Side chain changes in a minibinder for a Bacillota carrier domain

The starting design is a helical minibinder of 90 residues, set against a mostly helical face of a carrier domain-containing protein from Bacillota. None of these binders was made or tested, so every structure and binding effect is a prediction.

Target sequence: MRPETAGGDAMMMGDDVIRDLLVQVCGTREALRPGADLLEEGILDSLAMIDLLEGLEDLGIQIQPTRVPRDAFRTVEGILTLCRQAEKQE

Starting binder sequence: PSPRRRRLVARARPEVLRGFAEVLRPLFAAAGSDEEAIRLFREALPAMYERFVGGARSGEEFRAKERIFEQAKSKFNTPRSARLFLFFAQ

Computed backbone of the complex, before any changes:
């Protein structure tokens, strides 16, 4: 039996909030589709990106997009990783 | 929203955003400061509205383009947001 893991609960709870934000700014649940390339498919366009960054700031998450690889924004998983990294450095 | 409305928005959105980039990019290239570029952009807004929204061929297209235009306009009150928009609009 695996013991419960407790140490990361606050960061893990943030993932669902970030997924909800991503759907909101992109205007479609296709943003969460496994394998979606948010940039190539036009799901996360320039306006949605600004909305995303502003929404993340409202949640206390600061990402400087000019200082991270553009490829990190291609997928939900990349965005979640950026958010987790930003929270660790705070 | 209906499938027809989603397709109309999906077509209209890149058109309006491309138009914003076409206006903003040369302003930032030519202006003597970022603040001047934003001021010139604000002066251009009525002509942009007529060009990107006023040419709509139906009431549904008009409302879609107007919403997209107003959403985009709300993001360009500062040079930071405008430069982020251009960074992602490549």
């Amino acid at each position: 039996m695996r013991p419960e893991t407790a140490g990361g609960d606050a960061m893990m709870m943030g993932d669902d909030v970030i997924r909800d934000l991503l759907v909101q700014v992109c205007g479609t649940r296709e943003a969460l589709r496994p394998g979606a390339d948010l940039l190539e498919e036009g799901i996360l366009d320039s306006l949605a990106m600004i909305d995303l960054l502003e929404g993340l700031e409202d949640l206390g998450i600061q990402i400087q997009p000019t200082r991270v690889p553009r490829d990190a924004f291609r997928t939900v998983e990349g965005i979640l990783t950026l958010c987790r990294q930003a929270e660790k450095q705070e | 929203p209906s499938p027809r409305r989603r397709r109309l928005v999906a077509r209209a959105r890149p058109e309006v955003l491309r138009g914003f980039a076409e206006v903003l990019r040369p302003l930032f290239a030519a202006a003597g400061s970022d603040e001047e570029a934003i001021r010139l952009f604000r002066e251009a807004l009525p002509a942009m509205y007529e060009r990107f929204v006023g040419g709509a061929r139906s009431g549904e297209e008009f409302r879609a383009k107007e919403r997209i235009f107003e959403q985009a306009k709300s993001k360009f009150n500062t040079p930071r947001s405008a430069r982020l928009f251009l960074f992602f609009a490549q």

The target offers a hydrophobic patch bordered by acidic residues. Binder Arg13 and Leu17, in helix 1, and Gln71 and Lys75, in helix 3, gather around target Leu47. Arg13 also pairs with target Asp45, Gln71 hydrogen bonds to target Asp51, and Lys75 lies against target Ile50 while forming salt bridges with Asp51 and Glu54.

In binder helix 4, Arg80 pairs with target Glu57, and Leu84, Phe85 and Phe88 together cover target Ser46, Met49, Ile50 and Pro65. Binder Phe87 rests on target Thr66 and makes a backbone hydrogen bond with target Arg70. Each trial changes the binder and is compared with the working design, the best one so far.

Trial 1, Lys75Asp/Phe88Tyr, gives a large predicted loss. No reliable pose emerges, so the explanation must come from the old contacts. Aspartate puts a negative charge where lysine paired with target Asp51 and Glu54, and tyrosine adds a hydroxyl to a ring lying on target Met49 and Pro65. Either could be costly.

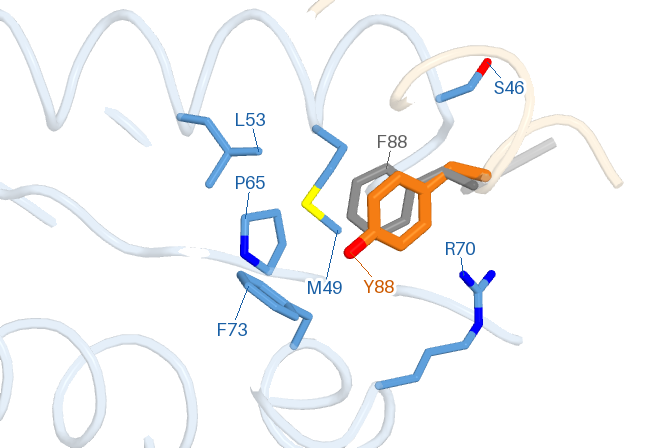
Phe88Tyr is shown with the old side chain gray, the new one orange and target residues, including Met49, Pro65 and Phe73, blue. The close-ups each come from a single predicted structure, whose polar contacts are dashed; some don't hold up in repeat predictions, and the text doesn't count them.

In trial 2, Phe85Lys/Phe87Glu brings a large predicted loss and leaves the binder's placement uncertain. Charged side chains replace the helix 4 rings that covered target Ser46, Ile50 and Thr66. Burying charges on this surface is probably unfavorable, although the two changes cannot be judged separately.

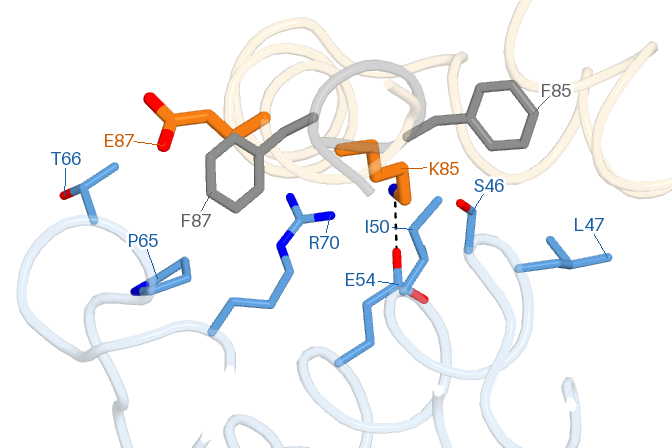
Phe85Lys and Phe87Glu appear with target Ser46, Ile50, Thr66 and Arg70.

Trial 3 makes Arg67Ala, and predicted binding stays about level. Neither side chain at this helix 3 position keeps in touch with the target. Binder Leu84 slips off target Pro65 at no evident cost, and the change is not kept.

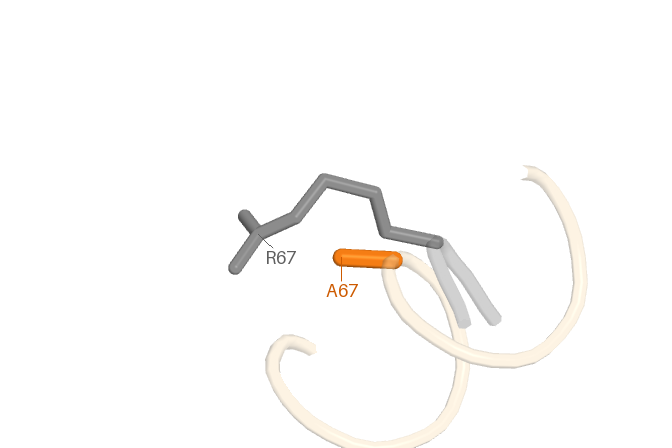
Arg67Ala is shown with no target residue near enough to draw.

Leu17Phe/Lys75Phe, trial 4, leads to a large predicted loss, with no dependable model of the complex. Both original residues touched target Leu47. A ring at position 75 could offer hydrophobic surface, but it cannot replace the salt bridges to target Asp51 and Glu54, which may account for much of the loss.

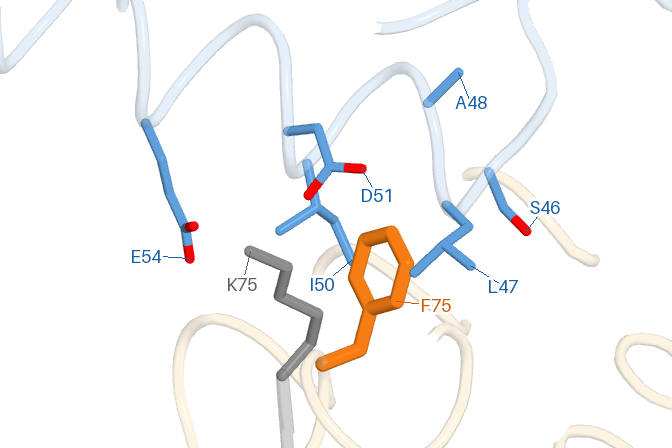
Lys75Phe is laid onto the earlier design's pose beside target Leu47, Ile50, Asp51 and Glu54.

Trial 5 combines Leu17Phe/Gln71Ala, for a predicted loss. Phe17 spreads over target Asp45, Ser46 and Leu47, whereas Ala71 hardly reaches Leu47 and gives up the hydrogen bond to target Asp51. Binder Lys75 also parts from target Glu54. Since Phe17 is accommodated here, the heavier loss in trial 4 probably involves the missing lysine.

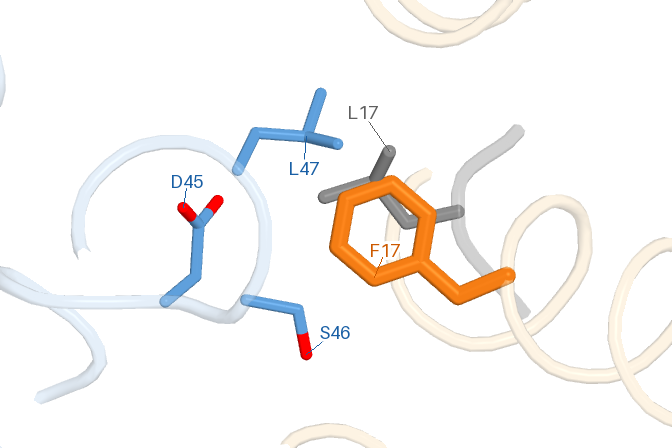
Leu17Phe is drawn with target Asp45, Ser46 and Leu47.

With Phe85Gln alone, trial 6 shows a large predicted loss, and the binder finds no convincing pose. Glutamine is uncharged, so trouble at this position does not require a buried charge. The likely need is a nonpolar side chain against target Ser46 and Ile50.

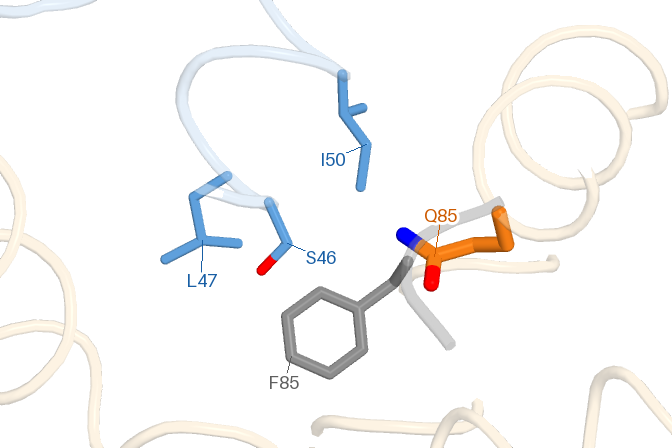
Phe85Gln appears beside target Ser46, Leu47 and Ile50.

Trial 7, Phe87Tyr, gives a predicted gain and becomes the working design. The ring still rests on target Thr66, but the backbone hydrogen bond with target Arg70 is gone, and binder Lys75 keeps only its salt bridge to target Glu54 without lying against it. These contacts do not explain the gain.

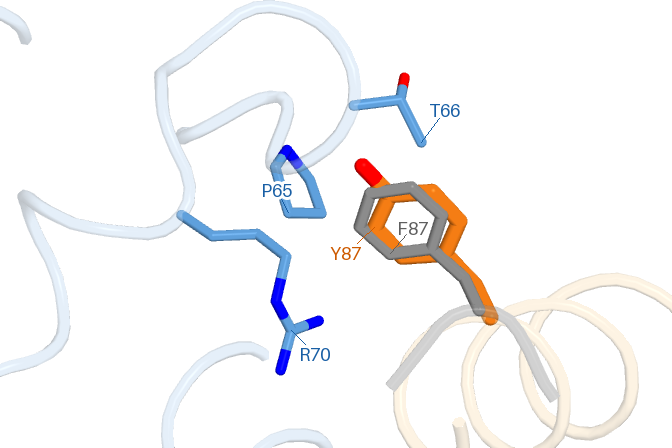
Phe87Tyr is shown with target Pro65, Thr66 and Arg70.

In trial 8, Arg13Ile/Leu17Tyr produces a large predicted loss with no trustworthy pose. Both helix 1 positions met target Asp45 and Leu47. Isoleucine cannot form arginine's salt bridge, and tyrosine may be too bulky or polar for the space leucine occupied.

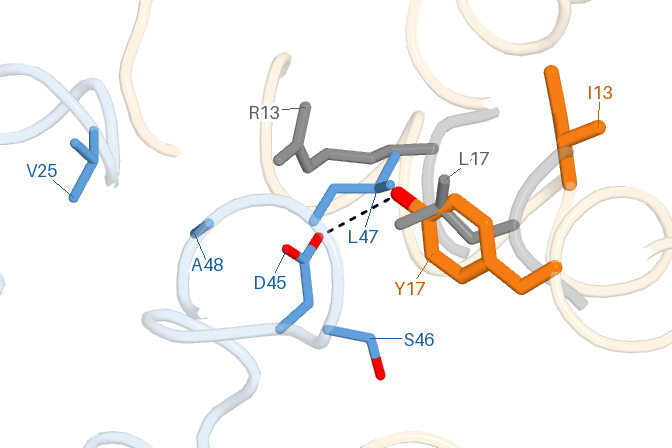
Arg13Ile and Leu17Tyr appear with target Asp45, Ser46, Leu47 and Ala48.

Trial 9 tries Leu17Phe/Lys75Gly, and the predicted loss is large. The pose is again unresolved. Glycine removes both the charge facing target Asp51 and Glu54 and the carbon chain lying on target Leu47 and Ile50, and it may also loosen helix 3.

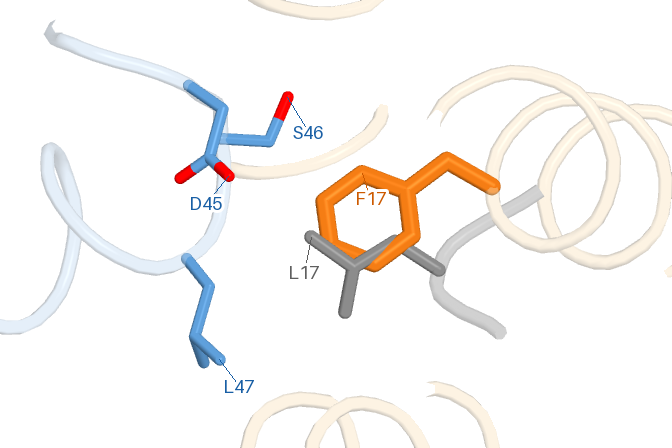
Leu17Phe is shown beside target Asp45, Ser46 and Leu47.

Leu84Ile/Ala89Tyr, trial 10, yields a predicted gain, and both changes are carried forward. In the previous working design Leu84 rested only on target Pro65, while the differently branched isoleucine also reaches target Leu53. Position 89 goes from grazing target Ser46 to making a backbone hydrogen bond with it, and binder Phe85 gains such a bond too. Binder Ala72 and Phe76 settle onto target Leu47 and Ile50, respectively. The pair seems to seat the binder more closely, though neither change can take sole credit.

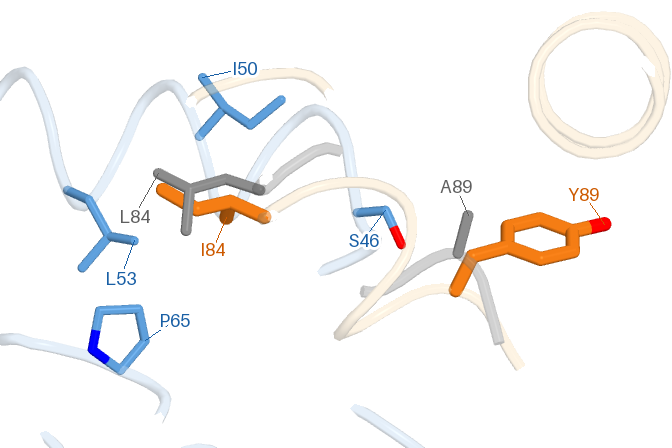
Leu84Ile and Ala89Tyr are drawn with target Ser46, Ile50, Leu53 and Pro65.

Trial 11 makes Ser81Asn/Tyr89Ser, a predicted gain that sets a new working design. Asn81, in helix 4, keeps serine's contact with target Ile50 and adds a hydrogen bond to target Glu54. Ser89 retains the backbone bond with target Ser46 and adds a side chain hydrogen bond there. Both plausibly help by matching polar groups beside the hydrophobic patch, and position 89 evidently needs no ring.

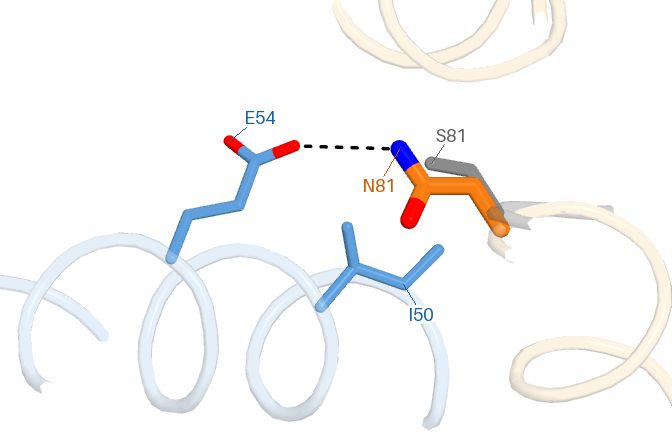
Ser81Asn appears with target Ile50 and Glu54.

For Tyr87Ile, trial 12, the outcome is a predicted loss. Isoleucine only brushes target Thr66 and Arg70, where tyrosine lay against Thr66. Binder Phe85 and Phe88 lose their backbone hydrogen bonds with target Ser46, suggesting that the ring at position 87 helps to position the end of helix 4.

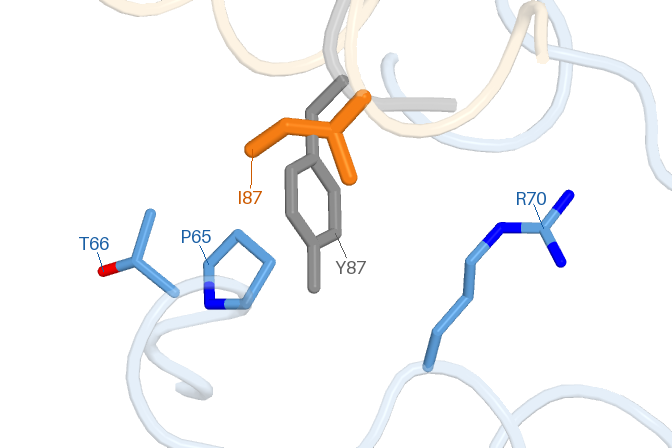
Tyr87Ile is drawn beside target Pro65, Thr66 and Arg70.

Trial 13, Arg13Asn/Gln71Val, results in a large predicted loss. The shorter, neutral Asn13 holds neither target Asp45 nor Leu47, and Val71 scarcely meets Leu47, on which glutamine rested. New contacts elsewhere, such as binder Arg7 on target Val25, do not compensate. The missing salt bridge is a likely contributor.

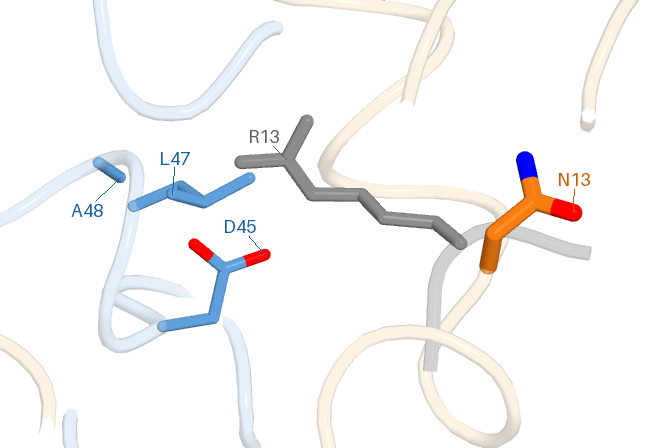
Arg13Asn is shown with target Asp45, Leu47 and Ala48.

In trial 14, Phe76Ile/Phe85Leu leaves predicted binding essentially unchanged and is not adopted. Both rings, one in a loop and one in helix 4, lay on target Ile50, and the smaller replacements largely withdraw from it. Leu85 still touches target Ser46, but binder positions 85, 88 and 89 lose their hydrogen bonds to it. The contacts do not explain the level result, though the two changes might offset each other.

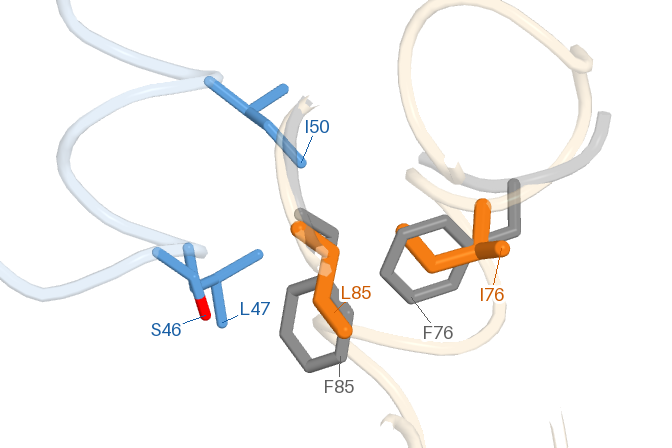
Phe76Ile and Phe85Leu appear with target Ser46, Leu47 and Ile50.

Arg13His/Leu17Asp, trial 15, causes a large predicted loss. His13 has no lasting hold on the target, and Asp17 replaces a hydrophobic contact with a negative charge near target Asp45. Attraction thus appears to give way to repulsion. The pose shifts, and binder Lys75 loses its salt bridge with target Glu54.

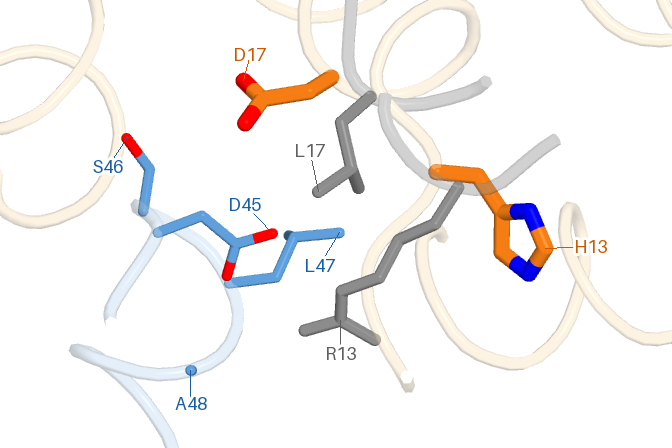
Arg13His and Leu17Asp are drawn with target Asp45, Ser46, Leu47 and Ala48.

Trial 16 makes Phe76Leu, which gives a predicted gain and is kept. The smaller loop residue only skims target Ile50, and binder Ile84 moves onto Ile50 as binder Lys75 and Phe85 leave it. Leucine may give helix 4 room to settle, but the contacts alone offer no clear reason for the gain.

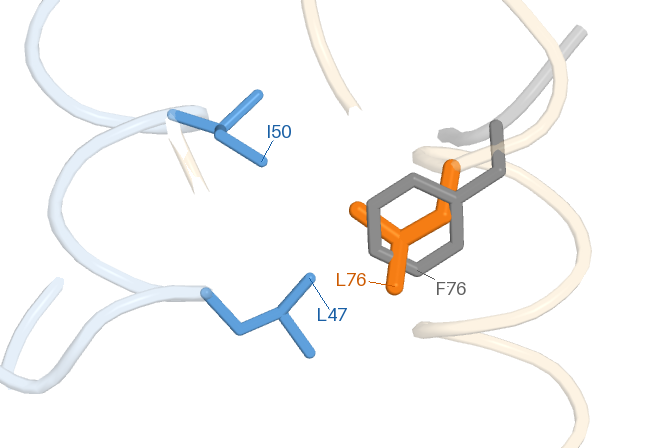
Phe76Leu is shown beside target Leu47 and Ile50.

With Ser74Arg/Phe85Leu, trial 17 shows a predicted loss. Position 74, in helix 3, has no stable target contact before or after. Leu85 remains on target Ser46, but the hydrogen bonds to that serine from binder positions 85, 88 and 89 disappear, as in trial 14. This suggests that phenylalanine supports those bonds, although a cost from Arg74 cannot be excluded.

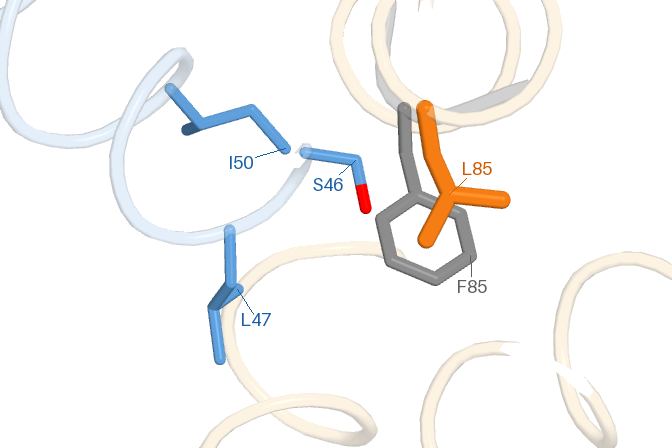
Phe85Leu appears with target Ser46, Leu47 and Ile50.

Trial 18 combines Phe85Gln/Ser89Thr, for a large predicted loss. Gln85 touches target Ser46 without the backbone hydrogen bond, and Thr89 loses serine's bonds there. Binder Phe88 also lets go of Ser46, and binder Asn81 no longer bonds to target Glu54. Given trial 6, glutamine may be enough to explain this, so threonine's own effect is uncertain.

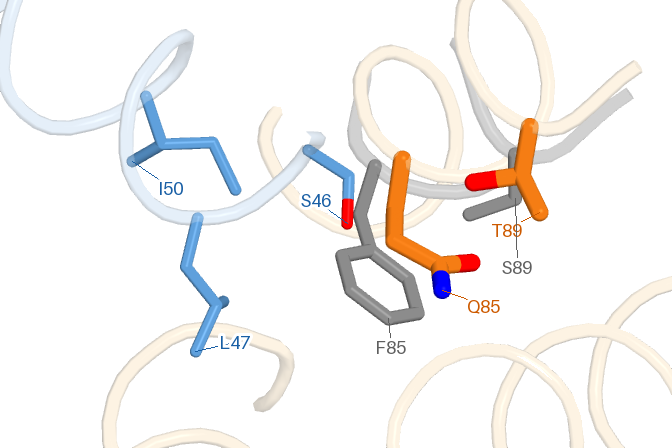
Phe85Gln and Ser89Thr are shown with target Ser46, Leu47 and Ile50.

In trial 19, Leu40Arg/Arg67Ala makes no appreciable difference to predicted binding, and the working design stands. These positions, in helices 2 and 3, stay clear of the target with either side chain, which probably explains their tolerance. Binder Gln71 regains contact with target Leu47 without evident benefit.

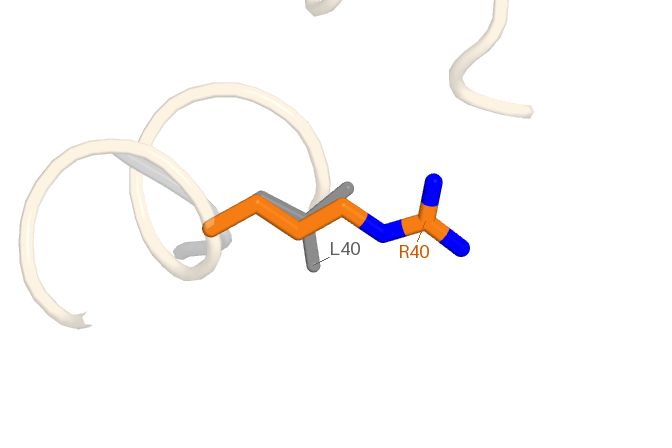
Leu40Arg is shown with no target residue close enough to include.

The best design overall is the one from trial 16: PSPRRRRLVARARPEVLRGFAEVLRPLFAAAGSDEEAIRLFREALPAMYERFVGGARSGEEFRAKERIFEQAKSKLNTPRNARIFLYFSQ

It carries Phe76Leu/Ser81Asn/Leu84Ile/Phe87Tyr/Ala89Ser and shows a large predicted gain over the start, with a confidently modelled interface.

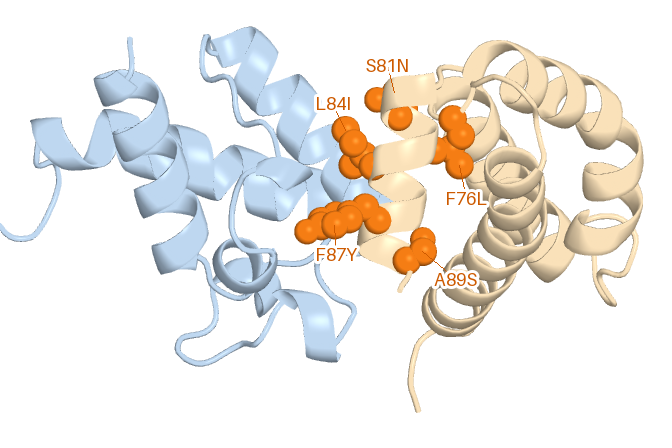
The final complex has the target in pale blue, the binder in pale orange and the side chains that differ from the start as orange spheres.

The predictions favor a binder whose helix 4 presents a hydrophobic face, with Ile84 on target Ile50, Leu53 and Pro65, Phe85 on target Ser46, and Phe88 across target Ser46, Met49, Pro65, Arg70 and Phe73. They prefer a ring at position 87, especially tyrosine, against target Thr66, and leucine over phenylalanine at loop position 76. Small polar residues suit the edges, where Asn81 bonds to target Glu54 and Ser89 to target Ser46, though these were introduced together.

They also favor positive charges opposite the acidic rim: Arg13 for target Asp45 and Lys75 for target Asp51 and Glu54, with nonpolar Leu17 on target Leu47. That evidence comes from paired changes, and binder Arg80, which meets target Glu57, was never varied. The things to avoid are polar or charged residues at position 85, acidic residues facing the target's acids, removal of the charge at 13 or 75, and changes that pull the end of helix 4 away from target Ser46.